The target is a BLUF domain-containing protein from Qipengyuania.

Target sequence: MKRIVYRSTIAAGVATAEVFNIIDTSNRRNPARGITGFLLHDGERFLQFLEGPPLEVEGLLAEIERDPRHADLVIVYDEGAQEPWFPDWAMKRLINFTGPPAIDQLREELAGKPDGNLVLGLVEDFLRA

Starting binder sequence: SEEEYLEKVRELTRKAYEEFLRLKEEAEKKGKKRRPVFAIFWFPPPPGGKFPFSVYFYILYVQ

The predicted pose of the binder on its target:
């Protein structure tokens, strides 16, 4: 397993319809490659947490780096992993909560993981900025 | 089928994204009281599951 968190921004001049296309592509591509995780978007920036098979995650990053719709891509967490942090059941609990309760559950899930506080800090920094 | 599921996911994603854009514009008009963030989560289907993956959408607010 490999686990990556990256940040990026929408490239200049990219329309909102094209941002939707970026999101739609991720919904189709990531699961097809066995990649799980989450994406946050504030209308200008992205933060993505990705985990999955190393070659698939690295291939996905290479595609994103070549995508002219993404700018300022920065990898802020890049580690090998023995097992996924978000197994197939954990994310289902998050869907029953919206707003602050969902972030509190994400905080609980990450707090028990190696380096989980680092990733939580990245998420919280994104949400506050 | 898988194609039908993916198309349904696309339609739901568009509706959620458009709602996010509406909420973002509304927050900007009211100043930066609470800024929405669009969130998507992916995880694999359960063993023997009917769908190829699960996708969930949230609108998050920063306190």

All structures here, and all verdicts on whether binding rises, falls or holds, are computed rather than measured.

How do the binder substitutions F38L and F43G compare with the starting sequence, the first reference? Phe38 lies against target Ile23 and His41, and Phe43 against target Met91.

Result: A predicted gain, and this design becomes the reference. Leu38 keeps only the backbone hydrogen bond to target His41, and Gly43 leaves Met91. Removing bulk may let this strand settle, since binder Ile40, Phe41 and Trp42 all add contacts.

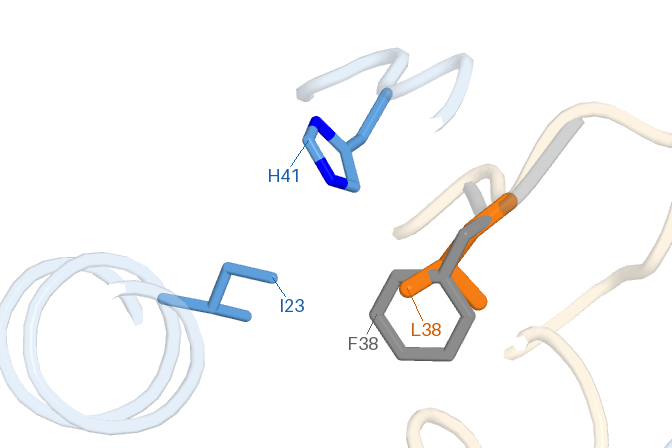
F38L beside target Ile23 and His41, with the old side chain gray, the new one orange and the target blue. The close-ups each come from a single predicted structure, whose polar contacts are dashed; some don't hold up in repeat predictions, and the text doesn't count them.

What follows from L23F, V37A and A39V? Binder Val37 rests on target Asp42 and Leu127, Ala39 grazes target Leu39 and Leu40, and Leu23 has no stable partner.

Result: The calculation disfavors the design, so the reference stands. Ala37 hardly reaches the target. That lost packing is a plausible cause, though the substitutions are not tested separately.

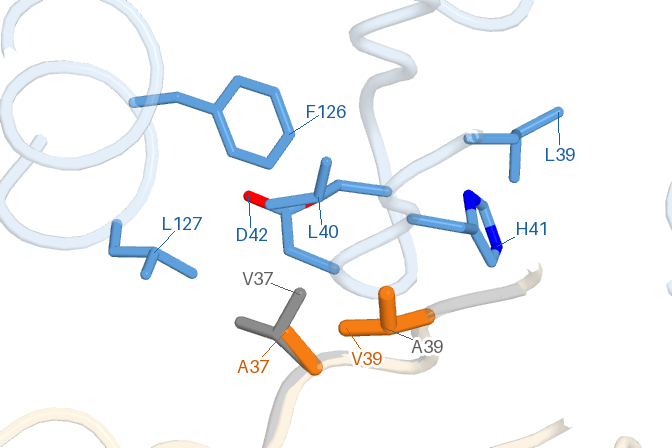
V37A and A39V with target Leu39, Leu40, Asp42 and Leu127.

How does a design with I40T, Y58K and L60I fare? Binder Ile40 touches target Asn27 and pairs with the Leu39 backbone, while Tyr58 and Leu60 only skim the target.

Result: It is favored and becomes the reference. Thr40 preserves both interactions, and Lys58 and Ile60 both meet target Ala102. A closer fit of the second strand may contribute.

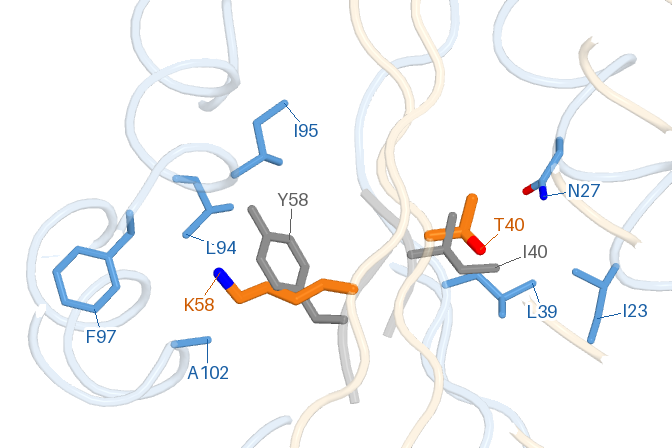
I40T and Y58K with target Asn27, Leu39, Ile95 and Ala102.

What do R35L and F41W do? Binder Arg35 forms a salt bridge with target Asp42 and a hydrogen bond to the Leu127 backbone. Phe41 sits among target Phe38, Met91, Leu94 and Ile95.

Result: A predicted loss. Leu35 makes no lasting contact, and Trp41 keeps target Phe38 but trades the other partners for Trp89. Either the missing polar bonds or the altered hydrophobic fit could be responsible.

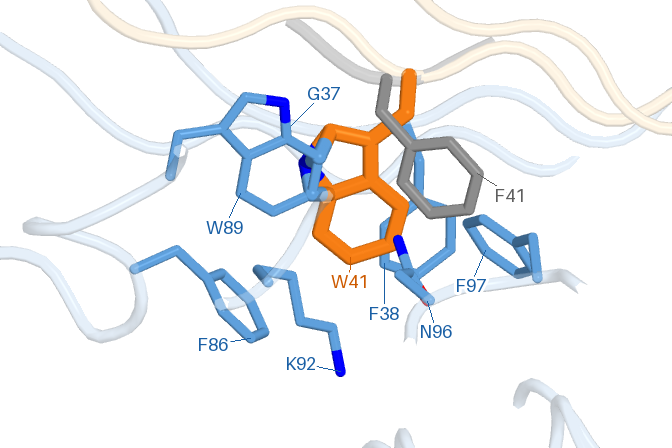
F41W with target Phe38, Phe86 and Trp89.

Binder Phe20 covers target His41, Asp42 and Gly43 from the helix. What happens with F20I?

Result: The substitution is disfavored. Ile20 merely brushes target His41, suggesting that a shorter, branched side chain cannot span the surface the flat ring covers.

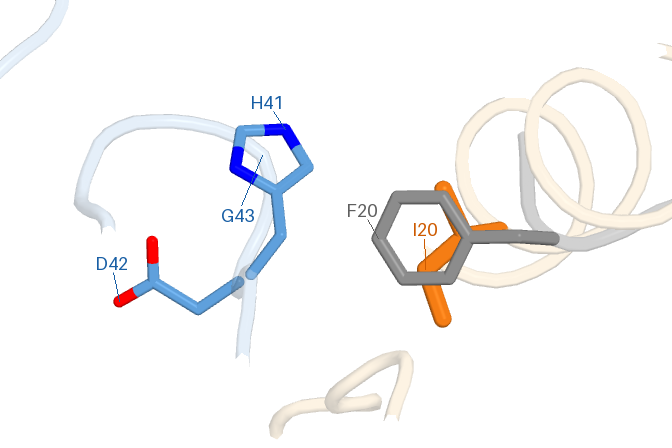
F20I with target His41, Asp42 and Gly43.

One helical turn along, binder Lys24 leans on target Gly43. What is the effect of K24N?

Result: Predicted binding is about the same, and the reference is retained. Asn24 only grazes target Asp42, so the Gly43 contact seems to matter little.

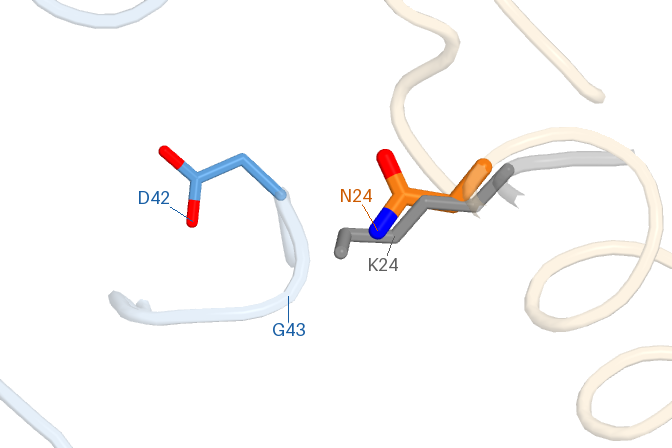
K24N with target Asp42 and Gly43.

How do V9T and W42H perform? Binder Val9 touches target Asn27 and Arg28. Trp42 hydrogen-bonds to Asn27 and fills a target pocket that includes Ser26, Pro31, Leu39, Gln48 and Leu50.

Result: The calculation gives a loss. His42 bonds to target Asn30 and keeps the backbone pairing with Gly37, but contacts much less of the pocket, while Thr9 disengages. Poorer filling of the pocket is a likely contributor.

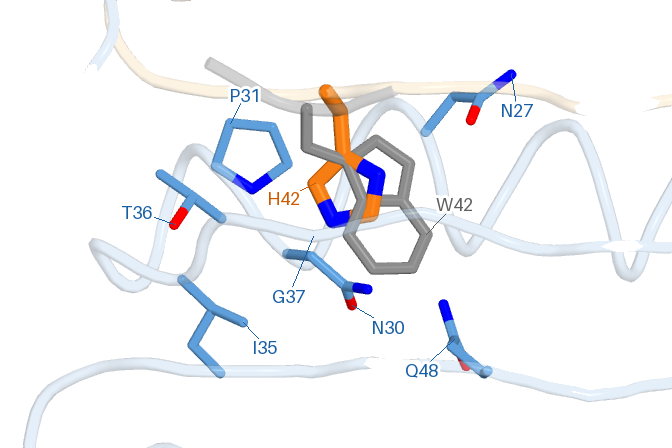
W42H with target Asn27, Asn30, Pro31 and Gly37.

What comes of L6R and F57L? Binder Leu6 lies against target Arg28, and Phe57 lightly touches target Asn27.

Result: This design is disfavored. Arg6 hydrogen-bonds to the Arg28 backbone, but binder Arg35 loses its salt bridge to target Asp42. That loss, or extra positive charge near Arg28, may outweigh the new bond.

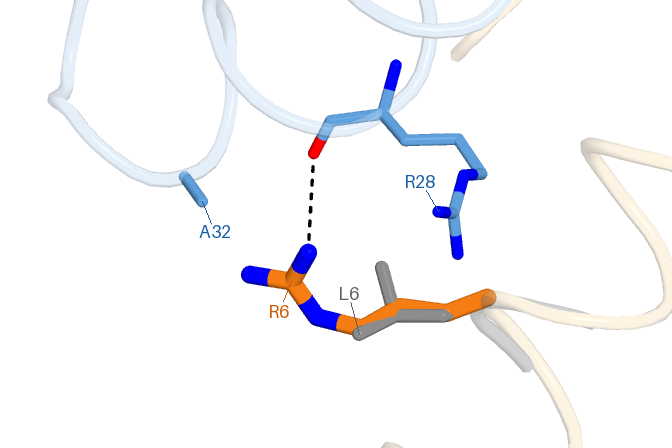
L6R with target Arg28 and Ala32.

Leu12, on the binder helix, has no consistent contact with the target. How does L12E compare?

Result: A predicted gain makes this the new reference. Glu12 has no regular target partner either, so the contacts do not explain the improvement.

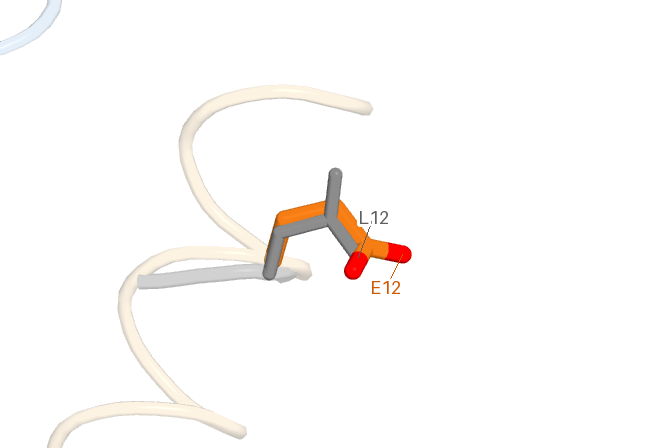
L12E, with no target residue near enough to draw.

What do F20Y and Y56N bring? Binder Phe20 covers target His41 through Gly43, while Tyr56 hydrogen-bonds to target Asp88 and rests on Ile95.

Result: Together they give a predicted loss. Tyr20 adds hydrogen bonds to the target backbone at Asp42 and Gly43, but Asn56 loses the Asp88 bond, and binder Thr40 its bond to target Asn27. The new bonds may not repay those given up.

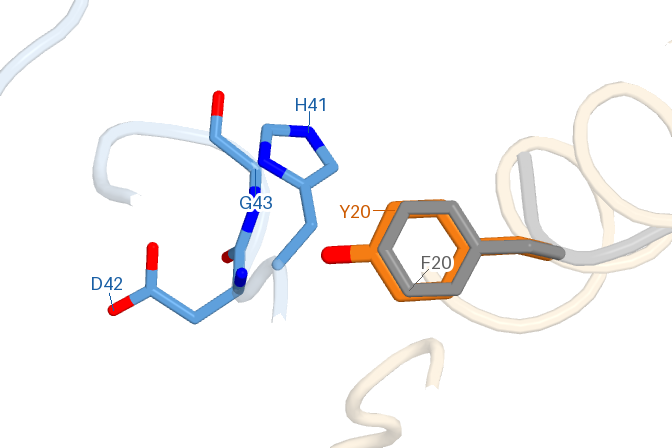
F20Y with target His41, Asp42 and Gly43.

Binder Lys58 hydrogen-bonds to the target backbone at Ile95 and Phe97. How does the charge reversal K58E fare?

Result: It is disfavored by the calculation. Glu58 finds a salt bridge with target Arg93 and a bond to the Ala102 backbone, but binder Phe41 and Tyr56 both leave Ile95. Glutamate cannot donate hydrogen bonds to backbone carbonyls as lysine can, which may unsettle this region.

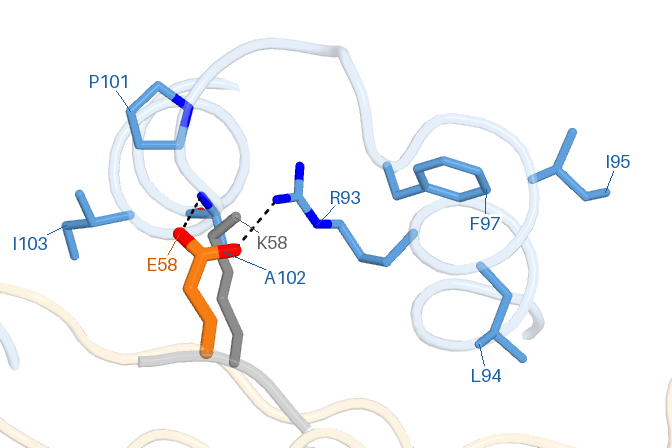
K58E with target Arg93, Ile95, Phe97 and Ala102.

What about K24R with K50P? Binder Lys24 touches target Gly43, and Lys50 sits in a loop with no persistent target contact.

Result: A loss is predicted, even though Arg24 adds a salt bridge to target Glu44 and a bond to the Asp42 backbone. The contacts do not account for this; proline might restrict the loop unfavorably.

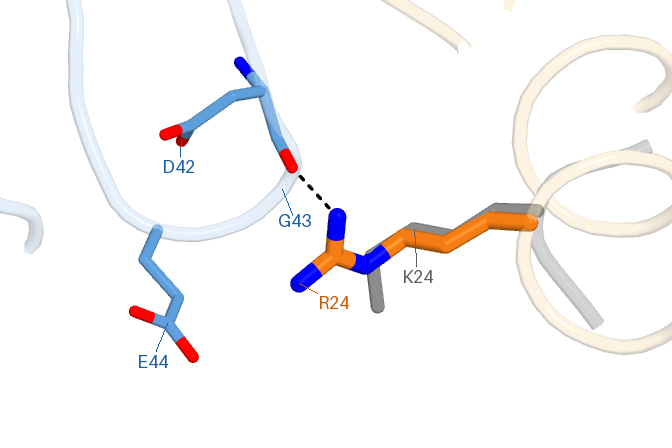
K24R with target Asp42, Gly43 and Glu44.

How do R35E and V55L compare with the reference? Binder Arg35 bonds to the backbone of target Leu127 and lies near Arg45, while Val55 touches target Asn27.

Result: The pair is disfavored. Leu55 still meets Asn27, but Glu35 loses hold of the target. As with leucine here, the absence of arginine's hydrogen-bond donors is a possible reason.

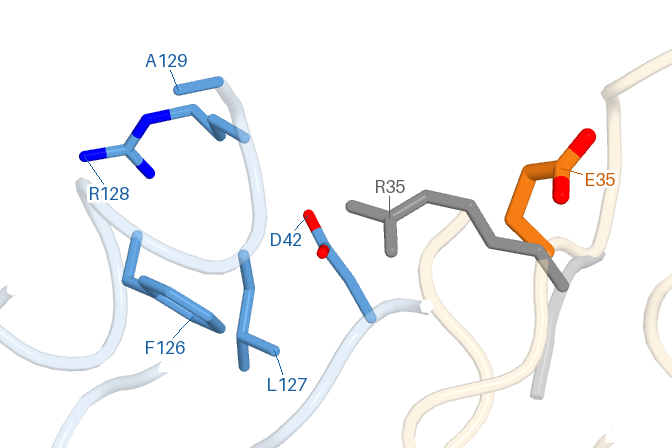
R35E with target Asp42 and Leu127.

What is the outcome of F41Y and P44S? Binder Phe41 contacts target Phe38, Met91, Leu94 and Ile95, and Pro44, in the loop, rests on target Asp88.

Result: A predicted loss. Tyr41 keeps the same partners, while Ser44 scarcely reaches Asp88. The cost may come from a hydroxyl in hydrophobic surroundings or from a looser loop.

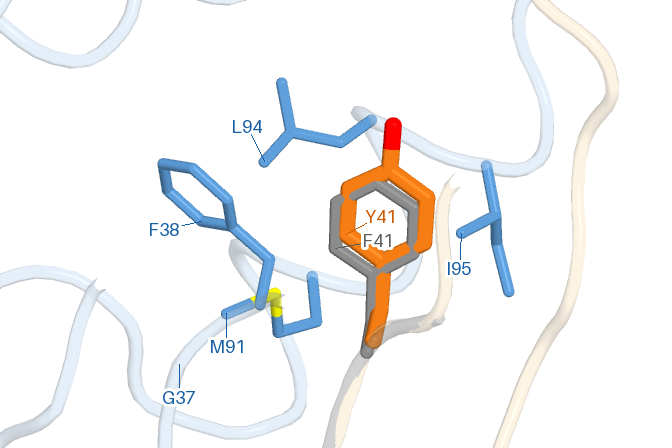
F41Y with target Phe38, Met91, Leu94 and Ile95.

On the binder's two strands, Val37 touches target Leu127 and Ile60 touches target Ala102. What do V37I and I60F do?

Result: The calculation favors this design, which becomes the reference. Ile37 adds target Asp42, and Phe60 spans target Leu40, Ala102 and Leu127. The larger side chains probably fill this largely hydrophobic patch more completely.

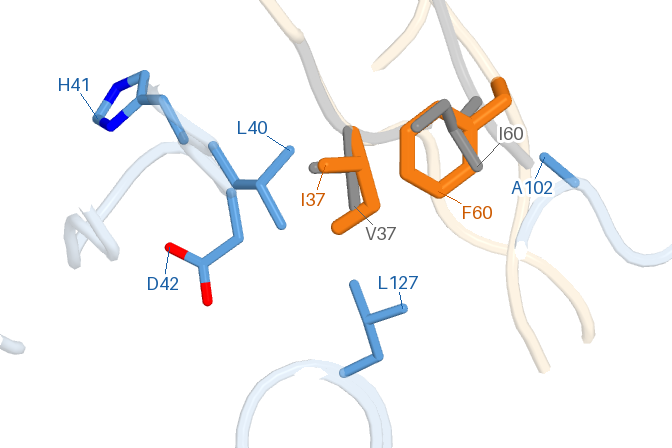
V37I and I60F with target Leu40, Asp42, Ala102 and Leu127.

What happens with R10F and F53D? Binder Arg10 lies on target Phe20 and forms a salt bridge with Asp24. Phe53 rests on target Pro31 and Ala32.

Result: A large predicted loss. Phe10 keeps the packing but not the salt bridge, and Asp53 abandons its nonpolar partners to pair with target Lys92. Either sacrifice could matter.

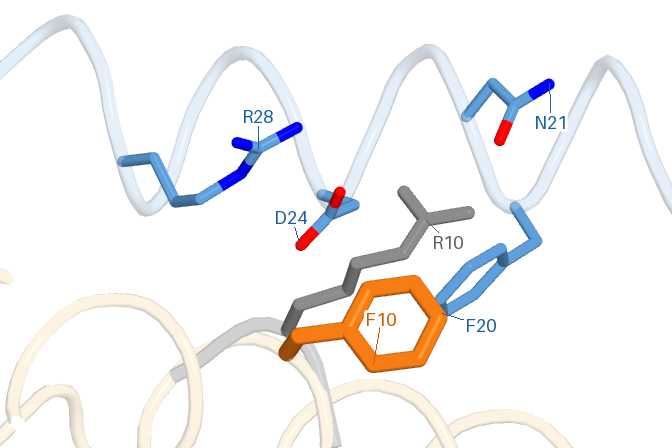
R10F with target Phe20, Asp24 and Arg28.

Binder Thr13 sits against target Phe20, Ile23 and Asp24 and hydrogen-bonds to Asn27. How does T13D fare?

Result: It is strongly disfavored. Asp13 loses the Asn27 bond and the Ile23 contact, and places a negative charge beside target Asp24. Repulsion and the cost of burying a charge are likely reasons.

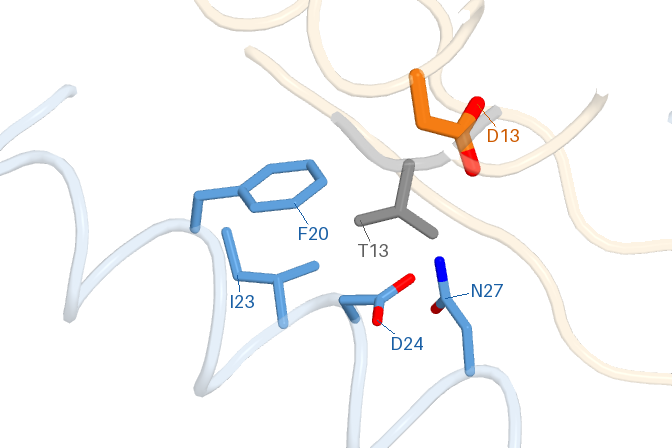
T13D with target Phe20, Ile23, Asp24 and Asn27.

Lys29, on the binder helix, has no consistent contact with the target. How does K29R compare?

Result: The prediction is essentially unchanged, and the reference stays. Arg29 keeps the charge and also lacks a stable target partner, which may be why it makes little difference.

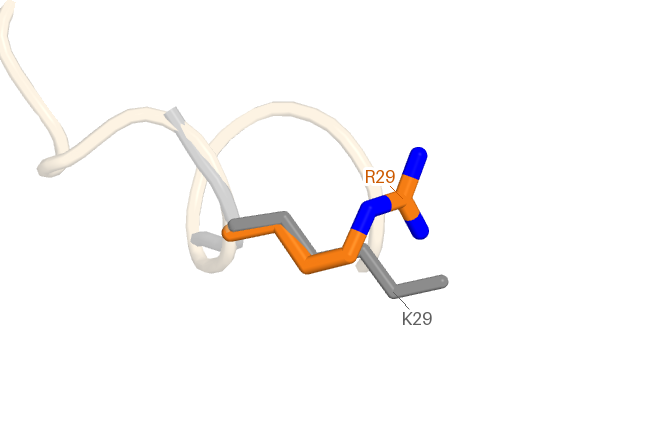
K29R, with no target residue near enough to draw.

The best design carries L12E, V37I, F38L, I40T, F43G, Y58K and L60F. It shows a large predicted gain over the start, and its interface is modelled with confidence.

Final sequence: SEEEYLEKVREETRKAYEEFLRLKEEAEKKGKKRRPILATFWGPPPPGGKFPFSVYFKIFYVQ

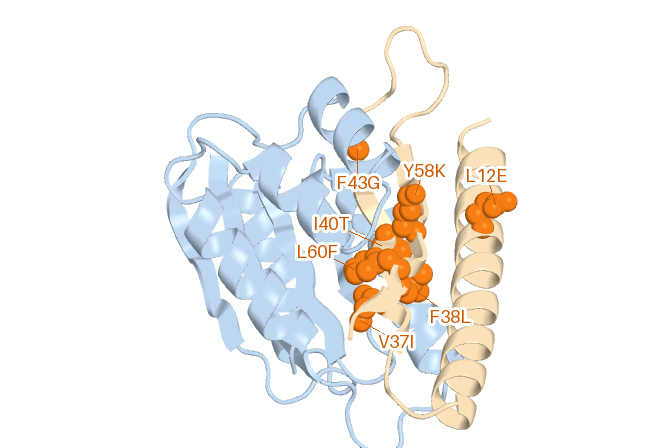
The final complex, with the target pale blue, the binder pale orange and the side chains that differ from the start as orange spheres.

The predictions favor a binder strand whose positions 38, 40 and 42 pair with the backbone of target His41, Leu39 and Gly37. Along it, they favor a large aromatic Trp42 in the pocket, a nonpolar Phe41 against target Phe38 and Ile95, and Arg35 near target Asp42 and Leu127. Bulky hydrophobic residues at binder 37 and 60, tested together, suit the Leu127 patch, and lysine is preferred to glutamate at 58.

On the binder helix, the preferred design has a small, uncharged Thr13 bonding to target Asn27, a positive Arg10 facing target Asp24, and a flat Phe20 over target His41 through Gly43. Binder Glu12 is favored without a contact to explain it, and Phe53 supplies a nonpolar contact from the loop.

The calculations argue most strongly against aspartate at binder 13 and against replacing Arg10 and Phe53 together. Designs that shrink binder 20, 37 or 42, or remove Arg35, are also disfavored, although most carry other substitutions. A new hydrogen bond or salt bridge does not ensure a predicted gain, especially when existing contacts are lost with it.